# Fitting a nanobody to an acidic patch on a receiver domain

How does a binder grip a surface where acidic side chains crowd around a few aromatic and aliphatic ones? Carboxylates need partners if they are to give up water, while nonpolar groups need a close-fitting cover. This site on a response regulator receiver domain protein from Bacteriovorax sp. BSW11_IV poses both problems.

Target: MRQGPALMKKIYFIERDRFLREFYEGFGKKYGVECYTDDSGIESTYIIKDMAPDVISLDVKTAIEVGLDEMMNVLNEEVISQIPVVLIQNPDEDLPEVLAKRAKKVLVRPLAIERLIDDLLE

Starting nanobody: QVQLVESGGGLVQAGGSLRLSCAASESTLRIYRMGWFRQAPGPEREFVATINWSSGSTYYRNSVKGRFTISRDNAKNTVYLQMNNMKPEDTAVYYCAAIYYLPGTRDGTETYWGQGTQVTVSS

Predicted structure:
């Protein structure tokens, strides 16, 4: 079942790795998805609330490097807490419990590019 | 100490255009993000547009999307806001904001604001 342009999906990426952010920007153009990429998510509640993304894609290493308390303050803000979070982690990374409890799903790298939109949005 | 110098505000007729500039003074800190906020008469300063400094990723408040364009010149630490097809509801004081990474601190960032520049759109 296809739906019109009002169903343009929006993905907010939190990722400190520059190459992955550039990949995600190109990904949005290729697949017709509105994307925003953010190094840290800190000081971003106004962007996230205005965009109202369908999903937040959160790199686990990025969240740890930024600071789990700071990250959870953003993710648990009243409006933002309604937005699904999908975690992306590397193999053998520890997954902090606070992130696991907040997230709807965890994806482990390497990711299948052809499935990435479906994996983030489903 | 970072200082932000804004320019380009003024009076414009509805449907017209203005371009705002904001130059950040030299700093050893790395810019995380720059952007524009605005405040009409009322209590709240609202987001307008932002650009991630390293990736160039942009985001616009929905009411300005398609009319406003944010851009940057990394060499000059300068951000621009091209405002086209302006409407009376765009009337506000526009503030430049710059967020920097702070090395070696727990909070990780610090935000600097310009003094604001008045933009008035007449009917």
């Amino acid at each position: 079942m296809r739906q019109g342009p009002a169903l343009m999906k929006k993905i907010y990426f939190i990722e400190r790795d520059r190459f992955l952010r550039e990949f995600y920007e190109g990904f949005g153009k290729k697949y017709g998805v509105e994307c925003y990429t953010d190094d840290s998510g800190i000081e971003s509640t106004y962007i996230i609330k205005d965009m109202a993304p369908d999903v937040i894609s959160l790199d686990v290493k990025t969240a740890i490097e930024v600071g789990l308390d700071e990250m959870m303050n953003v993710l648990n803000e009243e409006v933002i807490s309604q937005i699904p979070v999908v975690l992306i982690q590397n193999p053998d990374e520890d997954l902090p419990e606070v992130l696991a409890k907040r997230a709807k799903k965890v994806l482990v790298r390497p990711l299948a590019i052809e499935r990435l939109i479906d994996d983030l949005l489903e | 100490q970072v200082q932000l110098v804004e320019s380009g505000g003024g009076l414009v007729q509805a449907g017209g255009s203005l371009r705002l500039s904001c130059a950040a003074s030299e700093s050893t800190l790395r810019i995380y993000r720059m952007g524009w906020f605005r405040q009409a008469p009322g209590p709240e300063r609202e987001f307008v547009a932002t650009i991630n400094w390293s990736s160039g990723s942009t985001y616009y408040r929905n009411s300005v999307k398609g009319r406003f364009t944010i851009s940057r010149d990394n060499a000059k630490n300068t951000v621009y806001l091209q405002m086209n097809n302006m409407k009376p509801e765009d009337t506000a004081v526009y503030y430049c904001a710059a967020i920097y990474y702070l090395p070696g601190t727990r909070d990780g960032t610090e935000t600097y604001w310009g003094q604001g520049t008045q933009v008035t759109v007449s009917s």

All structures and binding effects described here are computed predictions, not measurements. Numbering is sequential along each chain, without an antibody scheme. Edited positions always belong to the binder, and each candidate is compared with the baseline, the best design so far.

## Y to K at position 32, Y to M at position 59

Problem: What happens when flexible chains replace tyrosines in CDR1 and CDR2?

Solution: The candidate is a much poorer predicted binder. In the baseline, Y32 hydrogen-bonds to target D38, S40 and S44, while Y59 lies against target Y36, I47, D50 and M51. The candidate has no reliable pose, and either loss could be responsible.

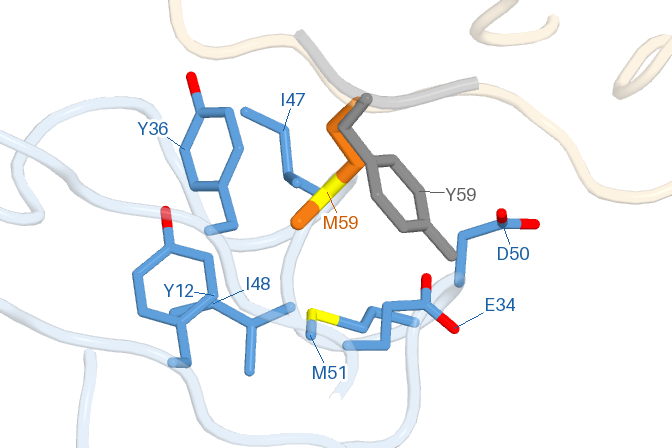
Y to M at position 59, overlaid on the baseline pose near target Y36, I47 and M51, with the old side chain gray, the new one orange and target residues blue. Throughout, dashed lines are the polar contacts of just the one model drawn; the description keeps to bonds found in a majority of the models.

## T to R at position 50, Y to R at position 59

Problem: Do two CDR2 arginines suit an acidic target?

Solution: They are expected to hurt badly, and the pose becomes uncertain. Baseline T50 and Y59 both cover target Y36 and I47, a largely nonpolar patch that probably accommodates long, charged chains poorly.

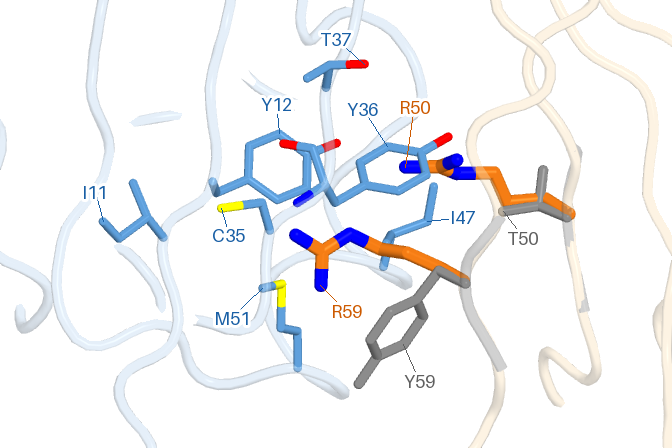
Arginines at positions 50 and 59, overlaid on the baseline pose near target Y36, I47 and M51.

## T to S at position 50, Y to Q at position 59, Y to Q at position 101

Problem: How do neutral polar replacements fare in CDR2 and CDR3?

Solution: This is a far poorer predicted binder, with no dependable pose. The edits remove a methyl group and two rings, including Y101, which hydrogen-bonds to target D39. Lost packing is a plausible cause.

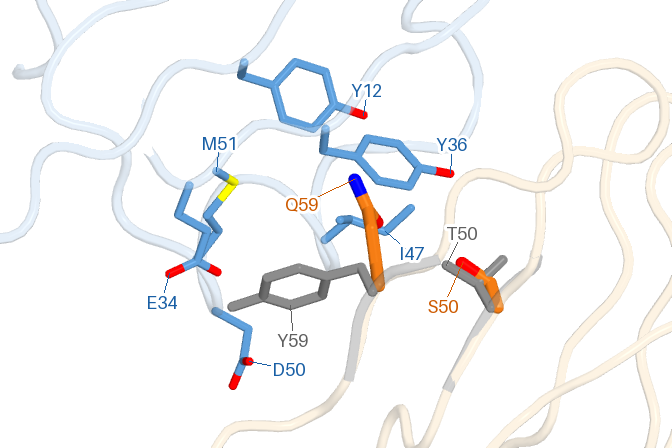
Q at position 59 and S at position 50, overlaid on the baseline pose near target Y36, I47 and D50.

## R to N at position 33, Y to N at position 59

Problem: What do short amides do in CDR1 and CDR2?

Solution: The pair is expected to hurt greatly. Baseline R33 forms a salt bridge with target D38, which asparagine cannot reproduce, and the Y59 ring goes too. No trustworthy pose remains to separate the effects.

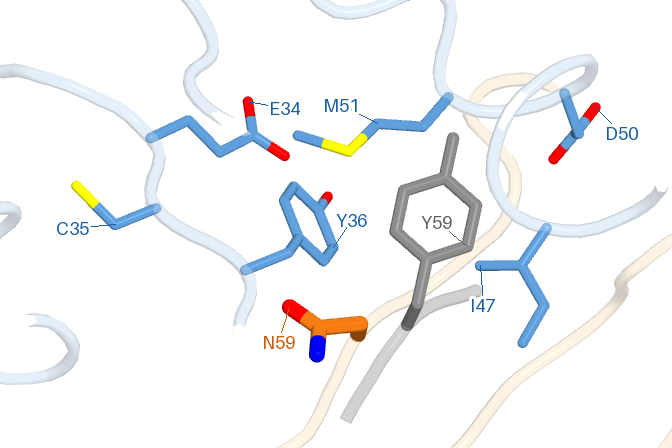
Y to N at position 59, with target Y36, I47, D50 and M51.

## T to H at position 109

Problem: Does an imidazole in CDR3 change anything?

Solution: Predicted binding is about the same, so the baseline stays. T109 only grazes target I42 and E43, whereas H109 rests against I42. Meanwhile, binder S54 and S57 lose contacts with target R21, Y36 and T37, perhaps cancelling the gain.

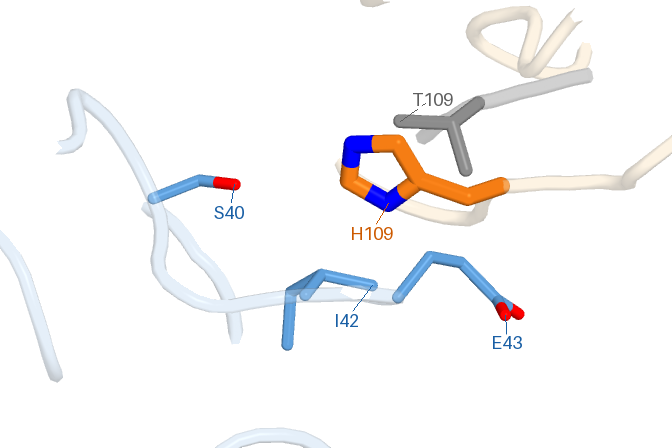
T to H at position 109, with target S40, I42 and E43.

## Y to W at position 32

Problem: What does a larger aromatic group do in CDR1?

Solution: This edit alone makes a much poorer predicted binder, without a convincing pose. Y32 fits against the target loop around D38, D39 and S40. Tryptophan lacks its hydroxyl and may be too bulky there.

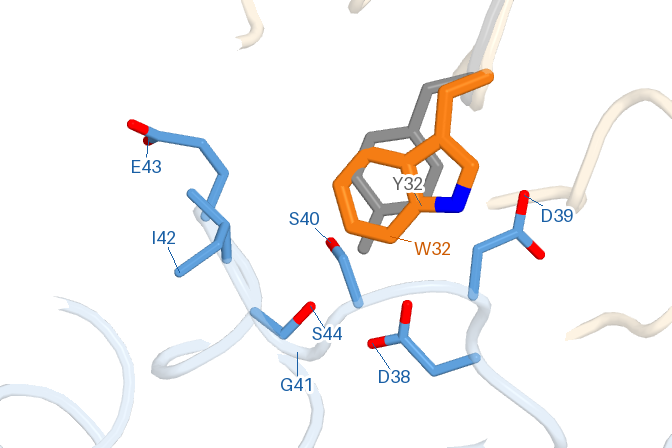
Y to W at position 32, overlaid on the baseline pose beside target D38 through S44.

## T to N at position 50, I to V at position 99

Problem: How much do modest changes in CDR2 and CDR3 matter?

Solution: These are expected to hurt, and the pose is unresolved. Baseline T50 touches target Y36 and I47, and I99 leans on target E43. Both edits remove nonpolar surface, which may loosen the fit.

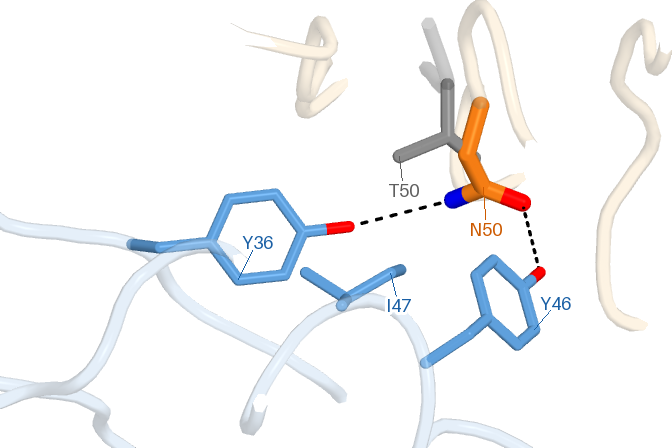
T to N at position 50, with target Y36, Y46 and I47.

## L to S at position 29, S to N at position 57, R to S at position 106

Problem: What comes of one edit in each CDR?

Solution: Predicted binding hardly moves, and none is kept. N57 retains serine's contacts with target E25, Y36 and the T37 backbone, adding another hydrogen bond to T37. S106 gives up the salt bridge to target E70, so gain and loss may balance. Position 29 has no lasting contact either way.

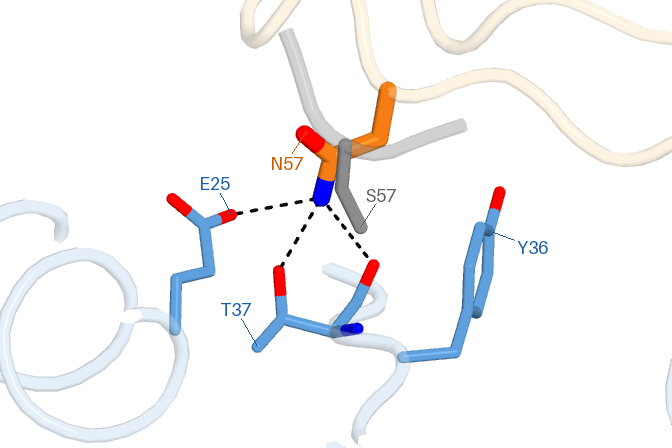
S to N at position 57, with target E25, Y36 and T37.

## S to E at position 57, Y to F at position 59, I to R at position 99

Problem: What if CDR2 gains an acid and loses a hydroxyl while CDR3 gains a base?

Solution: The result is a far poorer predicted binder with no settled pose. E57 could repel target E25, serine's hydrogen-bond partner. F59 lacks the hydroxyl of Y59, which bonds to target D50 and M51, and R99 replaces a packing residue. Blame cannot be assigned.

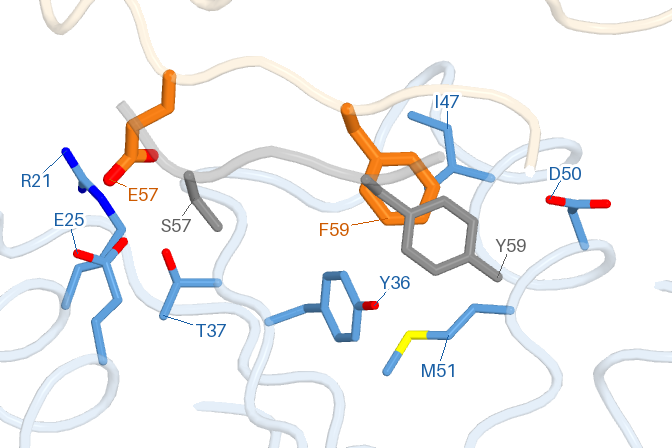
F at position 59 and E at position 57, with target E25, Y36, D50 and M51.

## Y to N at position 32, N to L at position 52, T to H at position 109

Problem: How do an amide in CDR1, a leucine in CDR2 and a histidine in CDR3 combine?

Solution: They make a much better predicted binder, and all three enter the baseline. N32 keeps only the hydrogen bond to target S40. L52 lies against target D39 instead of bonding to it, and binder S54 picks up a hydrogen bond to that acid. H109 now covers target I42, E43 and E70, hydrogen-bonding to E70.

Binder R33 loses several contacts, so more contacts everywhere is no requirement. Since histidine alone changes little, the gain seems to need one or both of the other edits, perhaps through a better-seated interface.

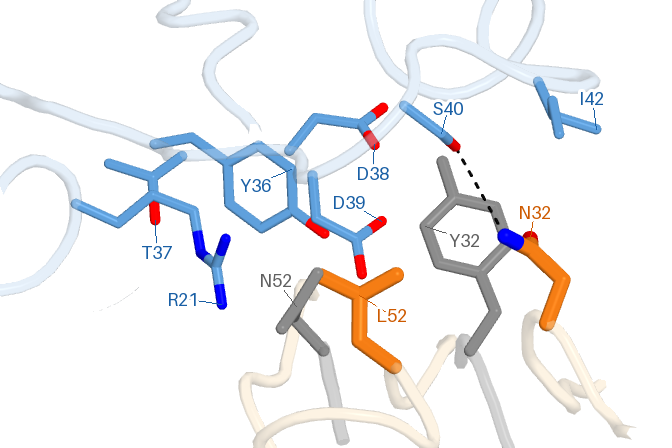
N at position 32 and L at position 52, with target D38, D39 and S40.

## S to N at position 57, D to R at position 107

Problem: What does a CDR2 amide do alongside a charge reversal in CDR3?

Solution: The pair is expected to help, and both edits are kept. S57 barely reaches the target in this baseline, but N57 touches target Y36 and hydrogen-bonds to T37, including its backbone. D107 has no stable partner, whereas R107 forms a salt bridge with target E43. Together these apparently outweigh losing the L52 contact with target D39 and the bridge from binder K65 to target E34.

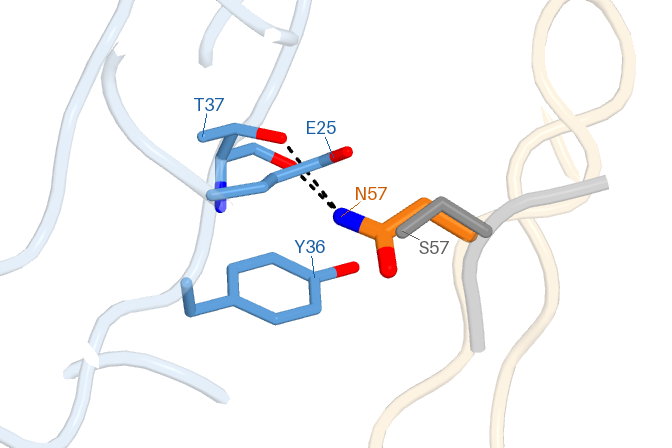
S to N at position 57, with target E25, Y36 and T37.

## L to F at position 52, T to S at position 58, I to D at position 99

Problem: What follows from resizing two CDR2 residues and adding an acid to CDR3?

Solution: A much poorer predicted binder follows, lacking a credible pose. Baseline L52 and T58 touch the target only lightly, though a ring at 52 might crowd it. D99 would probably face the like charge of target E43, where isoleucine packs.

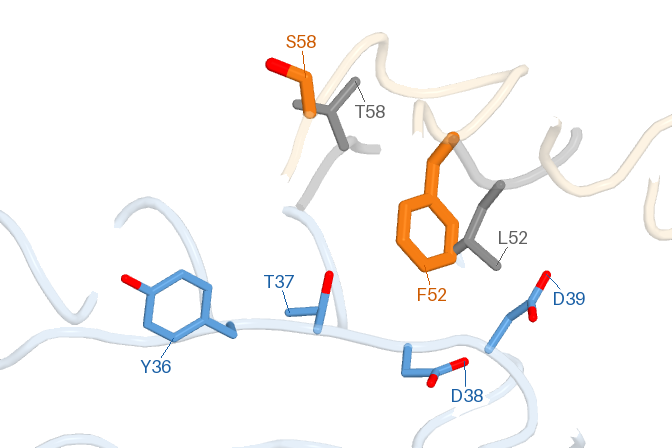
F at position 52 and S at position 58, with target Y36 through D39.

## T to I at position 58

Problem: Does it matter if a branched CDR2 residue becomes nonpolar?

Solution: It is expected to help, and I58 joins the baseline. Both side chains merely brush target Y36, so the contacts do not explain the gain.

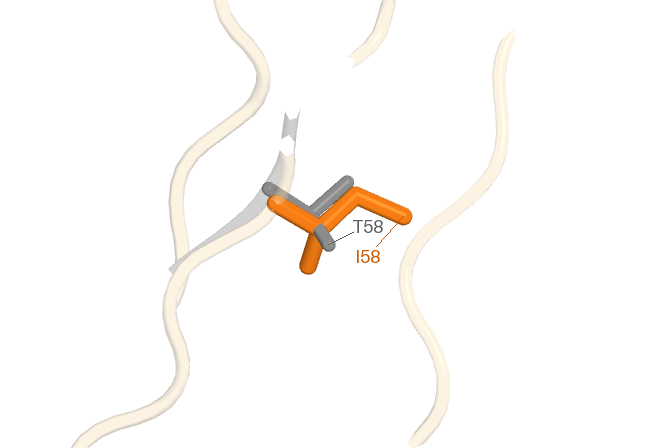
T to I at position 58, with no target residue close enough to draw.

## I to R at position 99

Problem: How does this CDR3 arginine fare alone?

Solution: It gives a far poorer predicted binder. R99 trades packing on target E43 for a hydrogen bond to the target's I42 backbone, forming no salt bridge. The pose shifts, and despite new bonds elsewhere, binder N32, R33 and L52 lose contacts with target S40, I42 and D38, respectively. With valine and aspartate also appearing in poorer candidates, this position seems to favor isoleucine's shape.

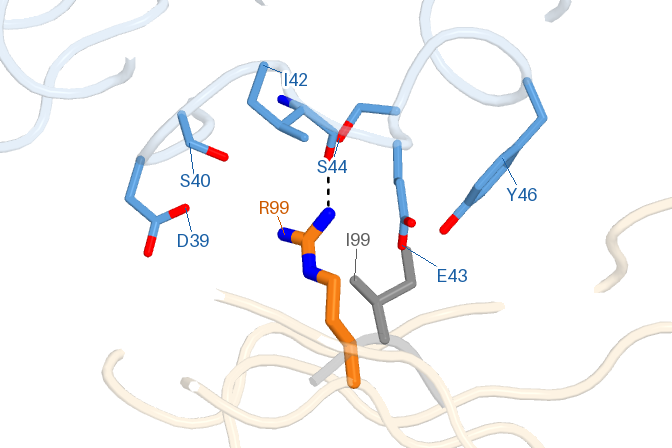
I to R at position 99, with target S40, I42 and E43.

## S to R at position 54

Problem: What does a positive charge do here in CDR2?

Solution: It is expected to hurt. S54 hydrogen-bonds to target D39, whereas R54 loses that bond and approaches target R16. Local repulsion probably matters more than the site's overall acidity.

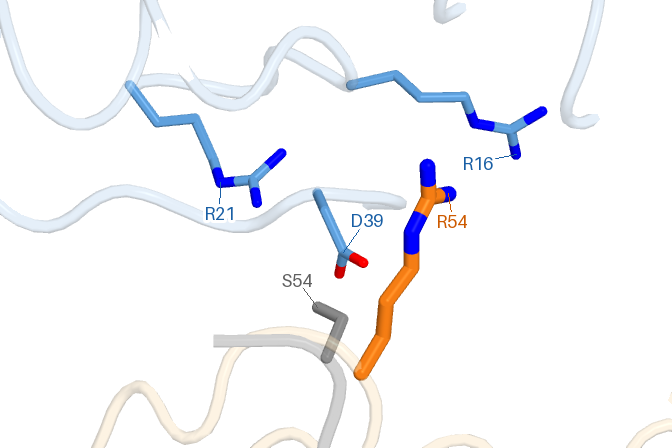
S to R at position 54, with target R16, R21 and D39.

## S to H at position 55

Problem: What about histidine at the neighboring CDR2 position?

Solution: Predicted binding is essentially unchanged, so serine stays. S55 just skims target R21, while H55 presses against R21 and D39 and hydrogen-bonds to target T37. The contacts do not reveal why this brings no benefit.

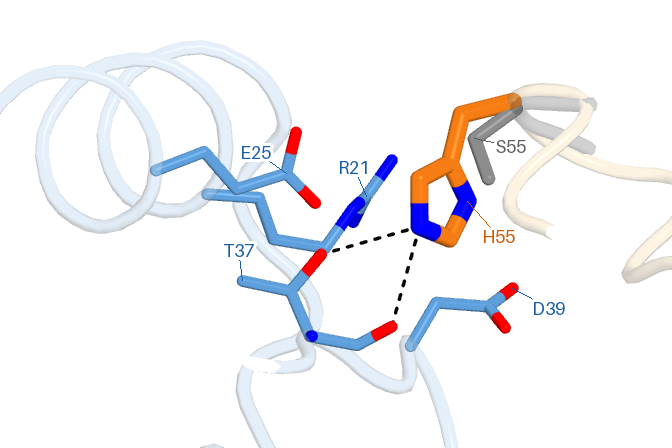
S to H at position 55, with target R21, T37 and D39.

## R to L at position 33, Y to L at position 59

Problem: How do leucines serve in CDR1 and CDR2?

Solution: They are expected to hurt severely, leaving no clear pose. Leucine can supply neither the R33 salt bridge to target D38 nor the Y59 hydrogen bonds to target D50 and M51. Nonpolar bulk seems insufficient at one or both positions.

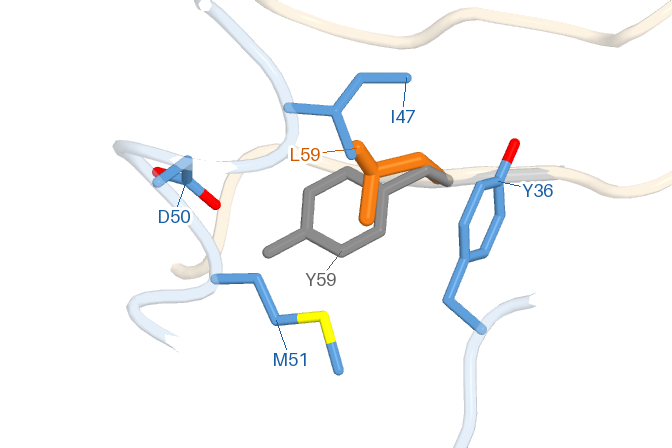
Y to L at position 59, overlaid on the baseline pose near target Y36, I47, D50 and M51.

## The resulting design

The best design carries N32, L52, N57, I58, R107 and H109. It is a much better predicted binder than the start, with a confidently modelled interface.

Final nanobody: QVQLVESGGGLVQAGGSLRLSCAASESTLRINRMGWFRQAPGPEREFVATILWSSGNIYYRNSVKGRFTISRDNAKNTVYLQMNNMKPEDTAVYYCAAIYYLPGTRRGHETYWGQGTQVTVSS

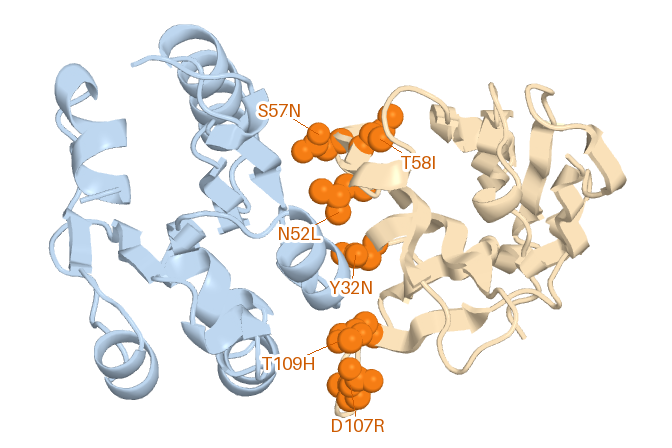
The final complex, with the target pale blue, the binder pale orange and side chains that differ from the start as orange spheres.

## What this target wants

The predictions favor covering the target's nonpolar patch with binder Y59 on Y36, I47 and M51, T50 on I47, and framework F37 and F47 on Y46. Every candidate replacing Y59 fares far worse, although each also carries other edits.

They favor positive charge where it meets a particular acid: binder R33 at target D38, and R107 at target E43 and E70. Compact polar residues supply hydrogen bonds, with binder N32 reaching target S40, S54 reaching D39, N57 reaching E25 and T37, and N62 reaching D50. Binder L52 packs against target D38, while I99, Y101 and H109 cover target I42 and E43. Isoleucine is also preferred at 58, for reasons unclear.

The predictions argue against tryptophan at 32, arginine at 54 or 99 and, less directly, acids at 57 or 99 or replacing R33 or T50. They reward side chains that fit their immediate neighbors, rather than added charge or contact for its own sake.